Engineer: The target is a DUF2118 domain-containing protein from Actinomycetes: MLTDVFPTTAHEKAVPGVVSQVAAPFVGVVTPLVSEGDRVRAGDPVALIEAMKMEAVITAPVDGTVSRLAIADPQSVEGGDLLIVL

The starting minibinder is: PNRLPFRLPSGMRVTVYASGDIESEYEDGEYIEFSDELRDRLRESAYALETDPGAMERIFFLLADWAAQQ

Co-folded model of the target and the binder:
Amino acid sequence: MLTDVFPTTAHEKAVPGVVSQVAAPFVGVVTPLVSEGDRVRAGDPVALIEAMKMEAVITAPVDGTVSRLAIADPQSVEGGDLLIVL
Amino acid sequence: PNRLPFRLPSGMRVTVYASGDIESEYEDGEYIEFSDELRDRLRESAYALETDPGAMERIFFLLADWAAQQ
């Protein structure tokens, strides 16, 4: 049996209720403002989301260290897409 | 950290706090007060910021609607 790995274009979803997973709040273009390994405190900016000519700052919900970026460059997202893991 | 900073199309900055406080200013530092109705709607969503993932979206679109009417 051949094992195929398809490139996925689907974004990984954040698990609801997991506060260490930072999710996109709605559809838009997200730019990360932090890098893996960065230390953040609750309330620090971690990403910028842009839609409808408006910008909103996505902030860290808790203190932590950025363990993973699920997005690395500005990219389109949908509500609930995983952005950052603390 | 229960605050959400926004930048509106005009360049106005708005910060909505989970406490229900709202700060708004233009780039030159002038302040504007929202109507009581808008403040109440924003406050309701702000109170839900820590428990309802839809709260930020509601605040975002309330501000977008307000901005479009200016």
């Amino acid at each position: 049996m051949l094992t195929d790995v398809f490139p996925t274009t689907a974004h990984e979803k954040a698990v609801p209720g997991v506060v260490s997973q930072v999710a996109a709040p709605f559809v838009g273009v997200v730019t990360p403002l932090v890098s893996e390994g960065d230390r953040v405190r609750a309330g620090d900016p971690v990403a910028l989301i842009e839609a409808m000519k408006m910008e909103a700052v996505i902030t860290a919900p808790v203190d932590g260290t950025v363990s993973r970026l699920a997005i690395a460059d500005p990219q389109s997202v949908e509500g609930g897409d995983l952005l950052i893991v603390l | 950290p229960n605050r959400l900073p926004f930048r509106l199309p005009s360049g106005m900055r708005v910060t909505v706090y989970a406490s229900g406080d709202i700060e708004s200013e233009y780039e030159d530092g002038e302040y504007i007060e929202f109507s009581d109705e808008l403040r109440d709607r924003l406050r309701e969503s702000a109170y839900a910021l820590e428990t309802d993932p839809g709260a930020m979206e509601r605040i975002f679109f309330l501000l977008a609607d307000w901005a479009a009417q200016q």

Analyst: All structures and binding effects here are model predictions, so experiments might show something different.

Engineer: What do the binder substitutions R3→K, L8→Y and P9→Y do to binding?

Analyst: Negative, and strongly so in the prediction. Originally, binder L8 and P9 rest against target M54, with P9 also reaching target K53. The variant has no reliable placement, perhaps because two bulky rings fit poorly there. The starting design stays.

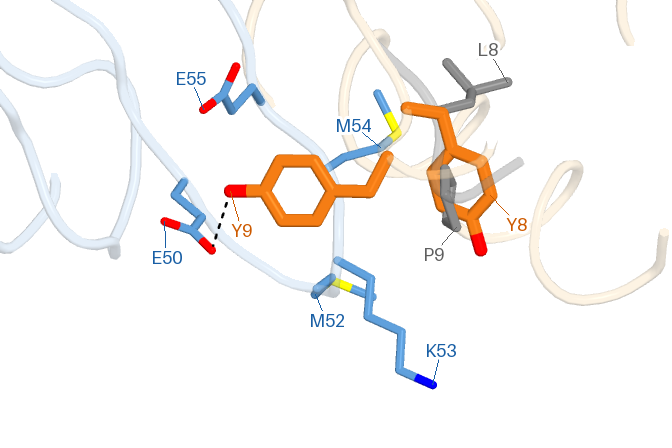
L8→Y and P9→Y near target K53 and M54, with old side chains gray, new ones orange and target residues blue. Dashes in these pictures mark polar contacts in a single prediction; the text goes by what most predictions agree on, which may be fewer bonds.

Engineer: Is L8→A with E57→H a gain or a loss?

Analyst: A predicted loss, so both are dropped. Binder H57 still meets target F26, but A8 only grazes target M54, and binder P9 loses that contact. Alanine may be too short to cover the methionine, although binder F6 now reaches it.

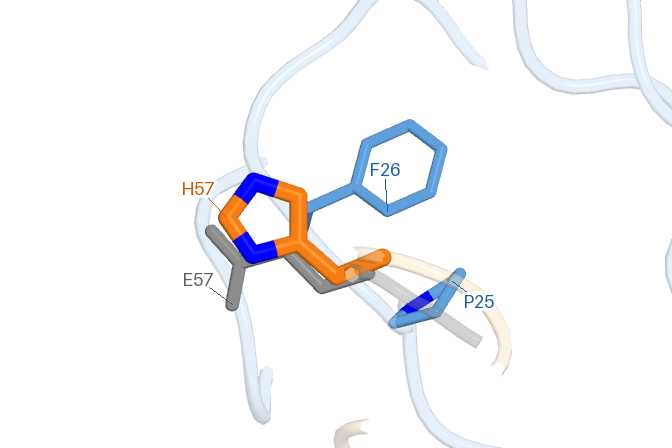
E57→H beside target P25 and F26.

Engineer: Does N2→D with E50→R enhance binding?

Analyst: Yes, predicted binding improves, and both carry forward. Neither loop position touches the target steadily, before or after. Binder M56 gains contact with target F26, but the contacts offer no direct explanation.

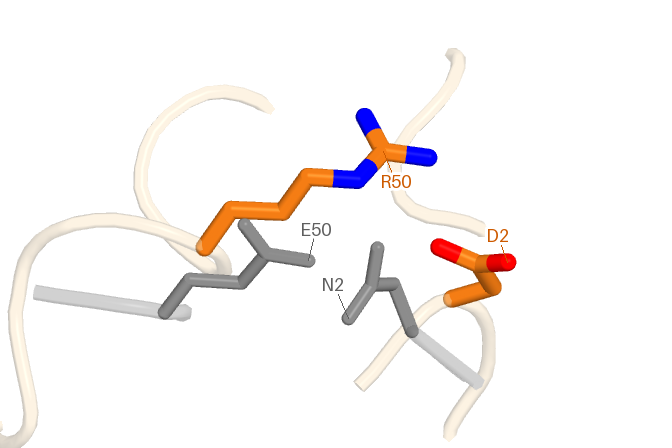
N2→D and E50→R, with no target residue close enough to draw.

Engineer: How do P5→G and F6→D affect the bound state?

Analyst: It is predicted to be greatly destabilised, so neither stays. Binder P5 makes a backbone hydrogen bond with target V57, and F6 lies against target A56. The variant cannot be placed confidently. Flexible glycine may loosen the strand, while aspartate puts charge against a nonpolar surface.

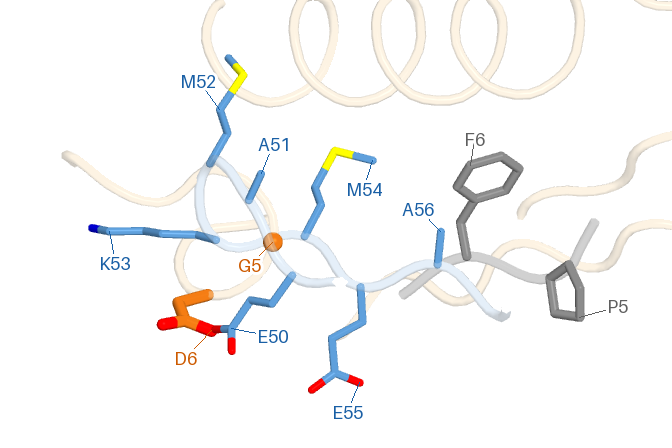
P5→G and F6→D overlaid on the earlier pose, near target M54 and A56.

Engineer: Does L4→M with S24→E bind more tightly than the best design so far?

Analyst: No, modelled binding is essentially unchanged, and the pair is set aside. Binder M4 newly brushes target A56 and V57, position 24 stays out of contact, and binder M56 loses target F26.

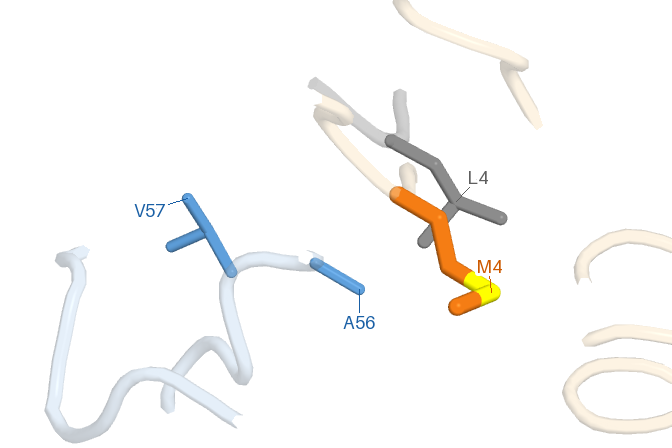
L4→M beside target A56 and V57.

Engineer: What's the effect of R3→H, L4→M and F61→R?

Analyst: Positive in the prediction, and all three are kept. Binder H3 gains contact with target G43 and a backbone hydrogen bond to T59, while binder M4 reaches target F26. These gains may outweigh binder position 61 leaving target M52 and binder M56 leaving F26.

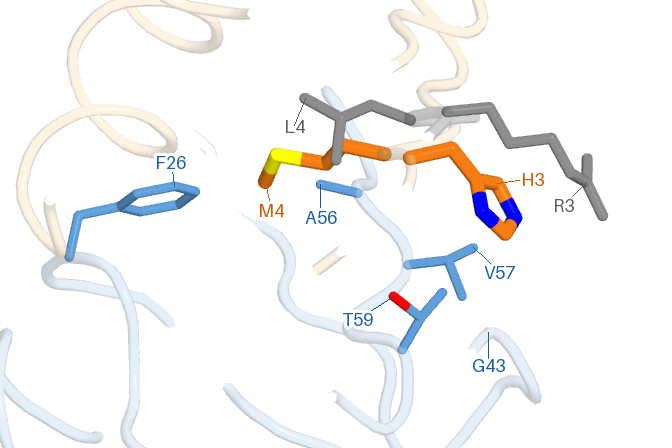
R3→H and L4→M among target F26, G43 and T59.

Engineer: Are L8→M, E57→R and F60→R together a gain or a loss?

Analyst: A large predicted loss, with no dependable pose, so they are discarded. Binder F60 normally sits among target F26, A51, M52 and M54. Burying a charge in that hydrophobic patch is probably costly, though the other substitutions also alter contact residues.

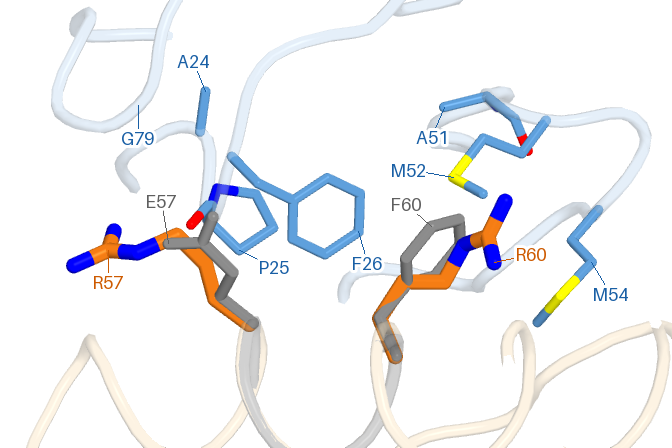
E57→R and F60→R overlaid on the earlier pose, near target F26, M52 and M54.

Engineer: Do R7→L, L8→Y and R61→H enhance binding?

Analyst: No, they sharply reduce predicted binding and are dropped. Binder L7 keeps the backbone bond to target E55, Y8 still meets target M54, and H61 reaches target M52. Binder P9 loses M54, but that hardly explains so large a fall.

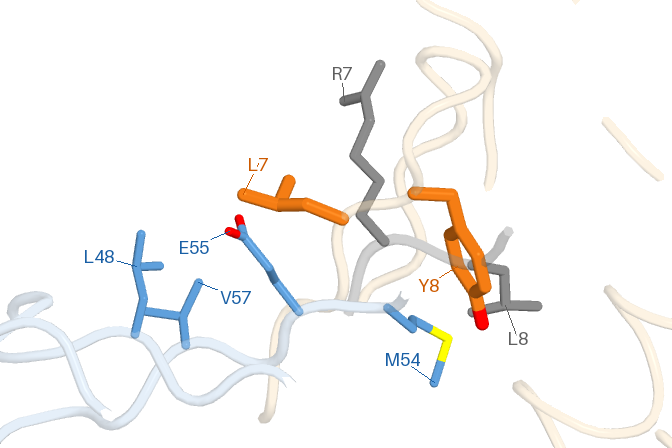
R7→L and L8→Y near target M54, E55 and V57.

Engineer: How would you characterise the bound state with P9→K and E57→F?

Analyst: Strongly destabilised in the model, so neither is retained. Binder F57 keeps the contact with target F26. Binder K9 loses proline's contact with target M54 and puts a positive charge beside target K53, which suggests repulsion.

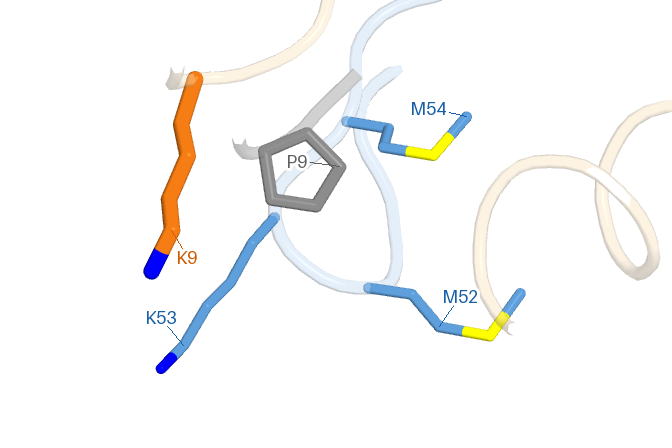
P9→K beside target K53 and M54.

Engineer: Does Y47→R with M56→A bind more tightly than the best design so far?

Analyst: Yes, it is expected to, and both carry forward. Binder position 47 has no steady contact either way. Binder M56 leans on target P25, whereas alanine only skims P25 and F26, so the contacts leave the gain unexplained.

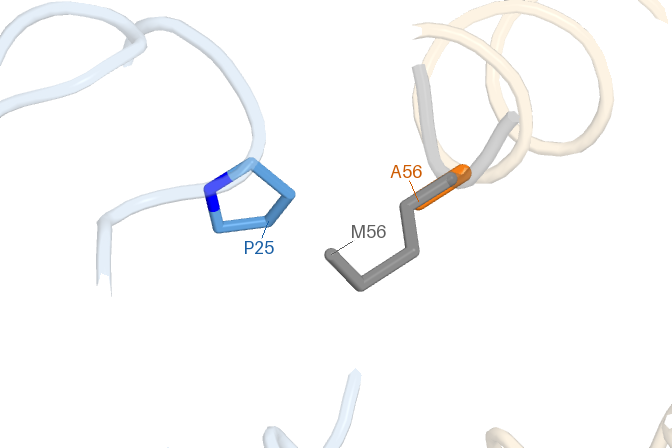
M56→A beside target P25.

Engineer: What's the effect of H3→R with R7→K?

Analyst: Neutral, by prediction, so the binder keeps H3 and R7. The backbone bonds to target T59 and E55 survive, as they need no particular side chain. Binder R3 adds a hydrogen bond to the backbone of target G43, without evident net benefit.

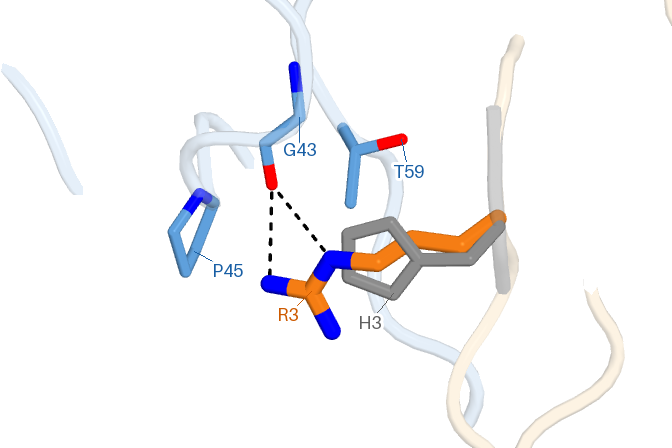
H3→R near target G43, P45 and T59.

Engineer: Is the variant with R7→Y, E57→V and A64→V a gain or a loss?

Analyst: A heavy predicted loss, and it is discarded. The binder sits differently: its residue 7 bonds to the backbone of target P25 instead of E55, its V57 touches target M54 and E55 as well as F26, and its residue 64 leaves target M52. The original strand pairing appears disrupted.

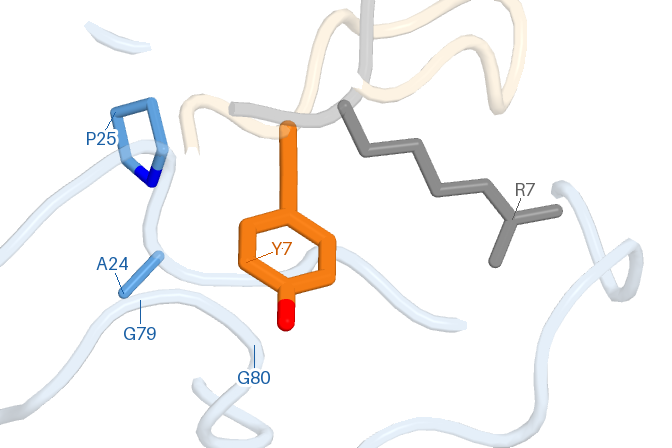
R7→Y near target P25, G79 and G80, with the old binder overlaid on the new pose.

Engineer: Does F6→E with F60→L enhance binding?

Analyst: No, computed binding falls steeply, and both are dropped. The binder gives up one ring against target A56 and another in the hydrophobic patch, and no convincing pose emerges. As with aspartate earlier, charge at binder position 6 may be unwelcome, but neither case isolates it.

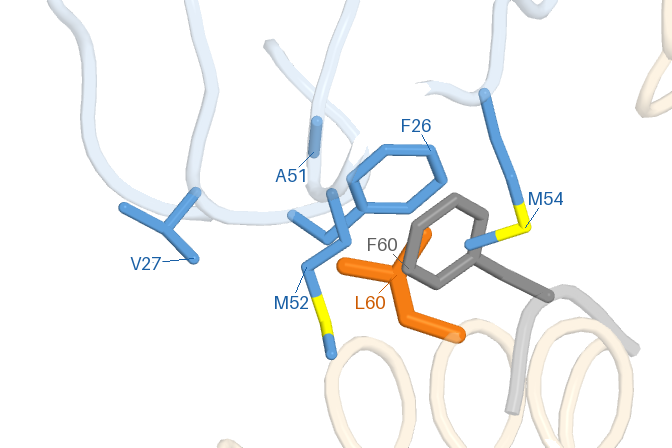
F60→L among target F26, A51, M52 and M54.

Engineer: What do P1→T, P5→Y and F60→V do to the bound state?

Analyst: They destabilise it greatly in the model, so none stays. Binder T1 loses a faint touch on target T59, while Y5 preserves the bond to target V57. The smaller V60 misses target A51, and binder P9 loses target M54, suggesting a looser fit.

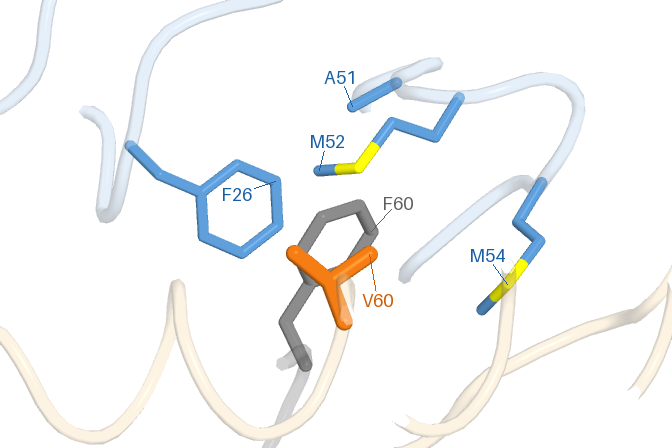
F60→V among target F26, A51, M52 and M54.

Engineer: Does the binder with P9→R and A56→Y hold more tightly than the best design so far?

Analyst: No, predicted binding is far weaker, with no trustworthy pose, and both are rejected. Arginine may repel target K53, which proline touches, and tyrosine may crowd target P25 and F26, which alanine merely grazes.

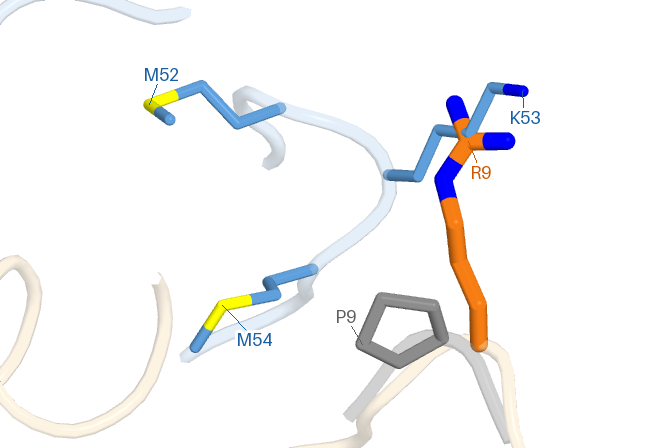
P9→R overlaid on the earlier pose, beside target K53 and M54.

Engineer: What's the effect of I32→V, F34→L and F60→I?

Analyst: Positive, as modelled, and all three are kept. Binder I60 touches the same four target residues as phenylalanine. Binder H3, A56 and R61 now settle against target T59, F26 and M52, respectively. The compact isoleucine may seat the helix better, though the two loop substitutions could help without touching the target.

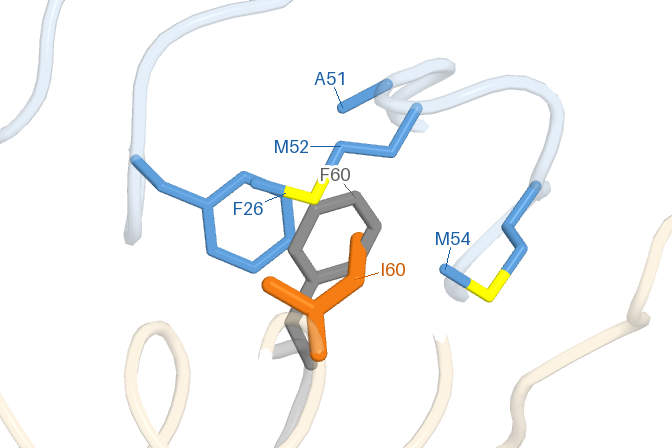
F60→I among target F26, A51, M52 and M54.

Engineer: Is P5→Y with R7→Y a gain or a loss?

Analyst: A large computed loss, so neither is kept. Both backbone bonds persist, and both tyrosines lie against target V57. However, binder M4 loses target P25 and binder P9 loses target M54, so the rings may shift the strand.

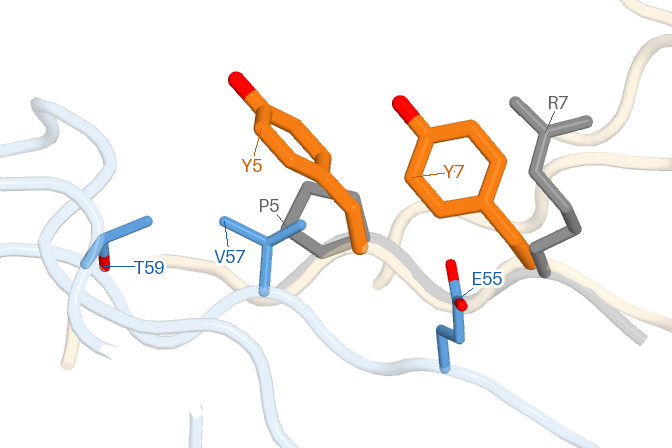
P5→Y and R7→Y near target E55, V57 and T59.

Engineer: Do the reversions M4→L and I60→F enhance binding?

Analyst: No, they greatly reduce predicted binding and are dropped. Binder L4 loses target P25 and only brushes V57. Binder F60 covers the same patch, but H3 loses its bond to target T59 and R61 leaves target M52. The fit may depend on shape as well as hydrophobicity.

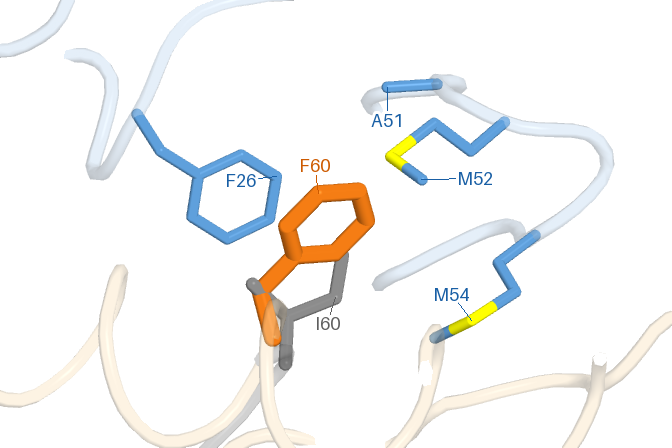
I60→F among target F26, A51, M52 and M54.

Engineer: Does L8→Y with I60→R bind more tightly than the best design so far?

Analyst: No, expected binding is far weaker, so neither stays. Both original side chains touch target M54, and the variant has no reliable placement. Added bulk and buried charge are plausible causes.

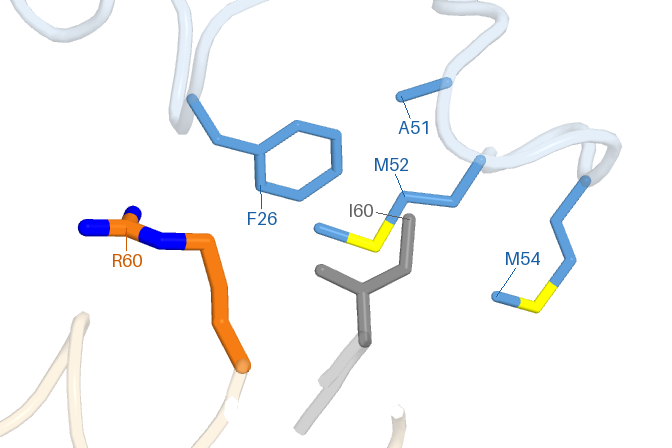
I60→R overlaid on the earlier pose, among target F26, A51, M52 and M54.

Engineer: Which design is best overall?

Analyst: The one carrying N2→D, R3→H, L4→M, I32→V, F34→L, Y47→R, E50→R, M56→A, F60→I and F61→R, which is predicted to bind far better than the start: PDHMPFRLPSGMRVTVYASGDIESEYEDGEYVELSDELRDRLRESARALRTDPGAAERIIRLLADWAAQQ

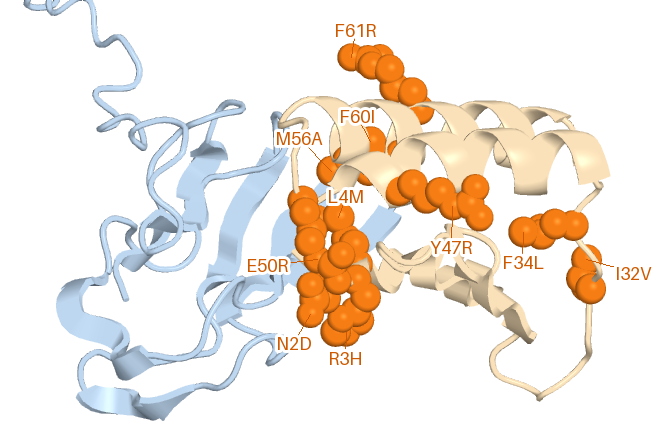
The final complex, with the target pale blue, the binder pale orange and substituted side chains as orange spheres.

Engineer: What does this target want from a binder?

Analyst: The predictions favor a binder strand whose positions 5 and 7 pair with the backbone of target V57 and E55, with histidine or arginine at 3 bonding to target T59. Nonpolar side chains flank that pairing: binder M4 on target P25 and V57, F6 on target A56, and L8 and P9 on target M54.

On the binder's helix, they favor a hydrophobic residue at 60, isoleucine in the best design, against target F26, A51, M52 and M54. Around it, binder A56 and E57 meet target F26, R61 and A64 meet target M52, and L63 meets target M54.

They disfavor binders with acidic residues at 6, positive charge at 9 or 60, or tyrosine at 5, 7, 8 or 9. Every variant combines substitutions, so each single-position preference remains an inference.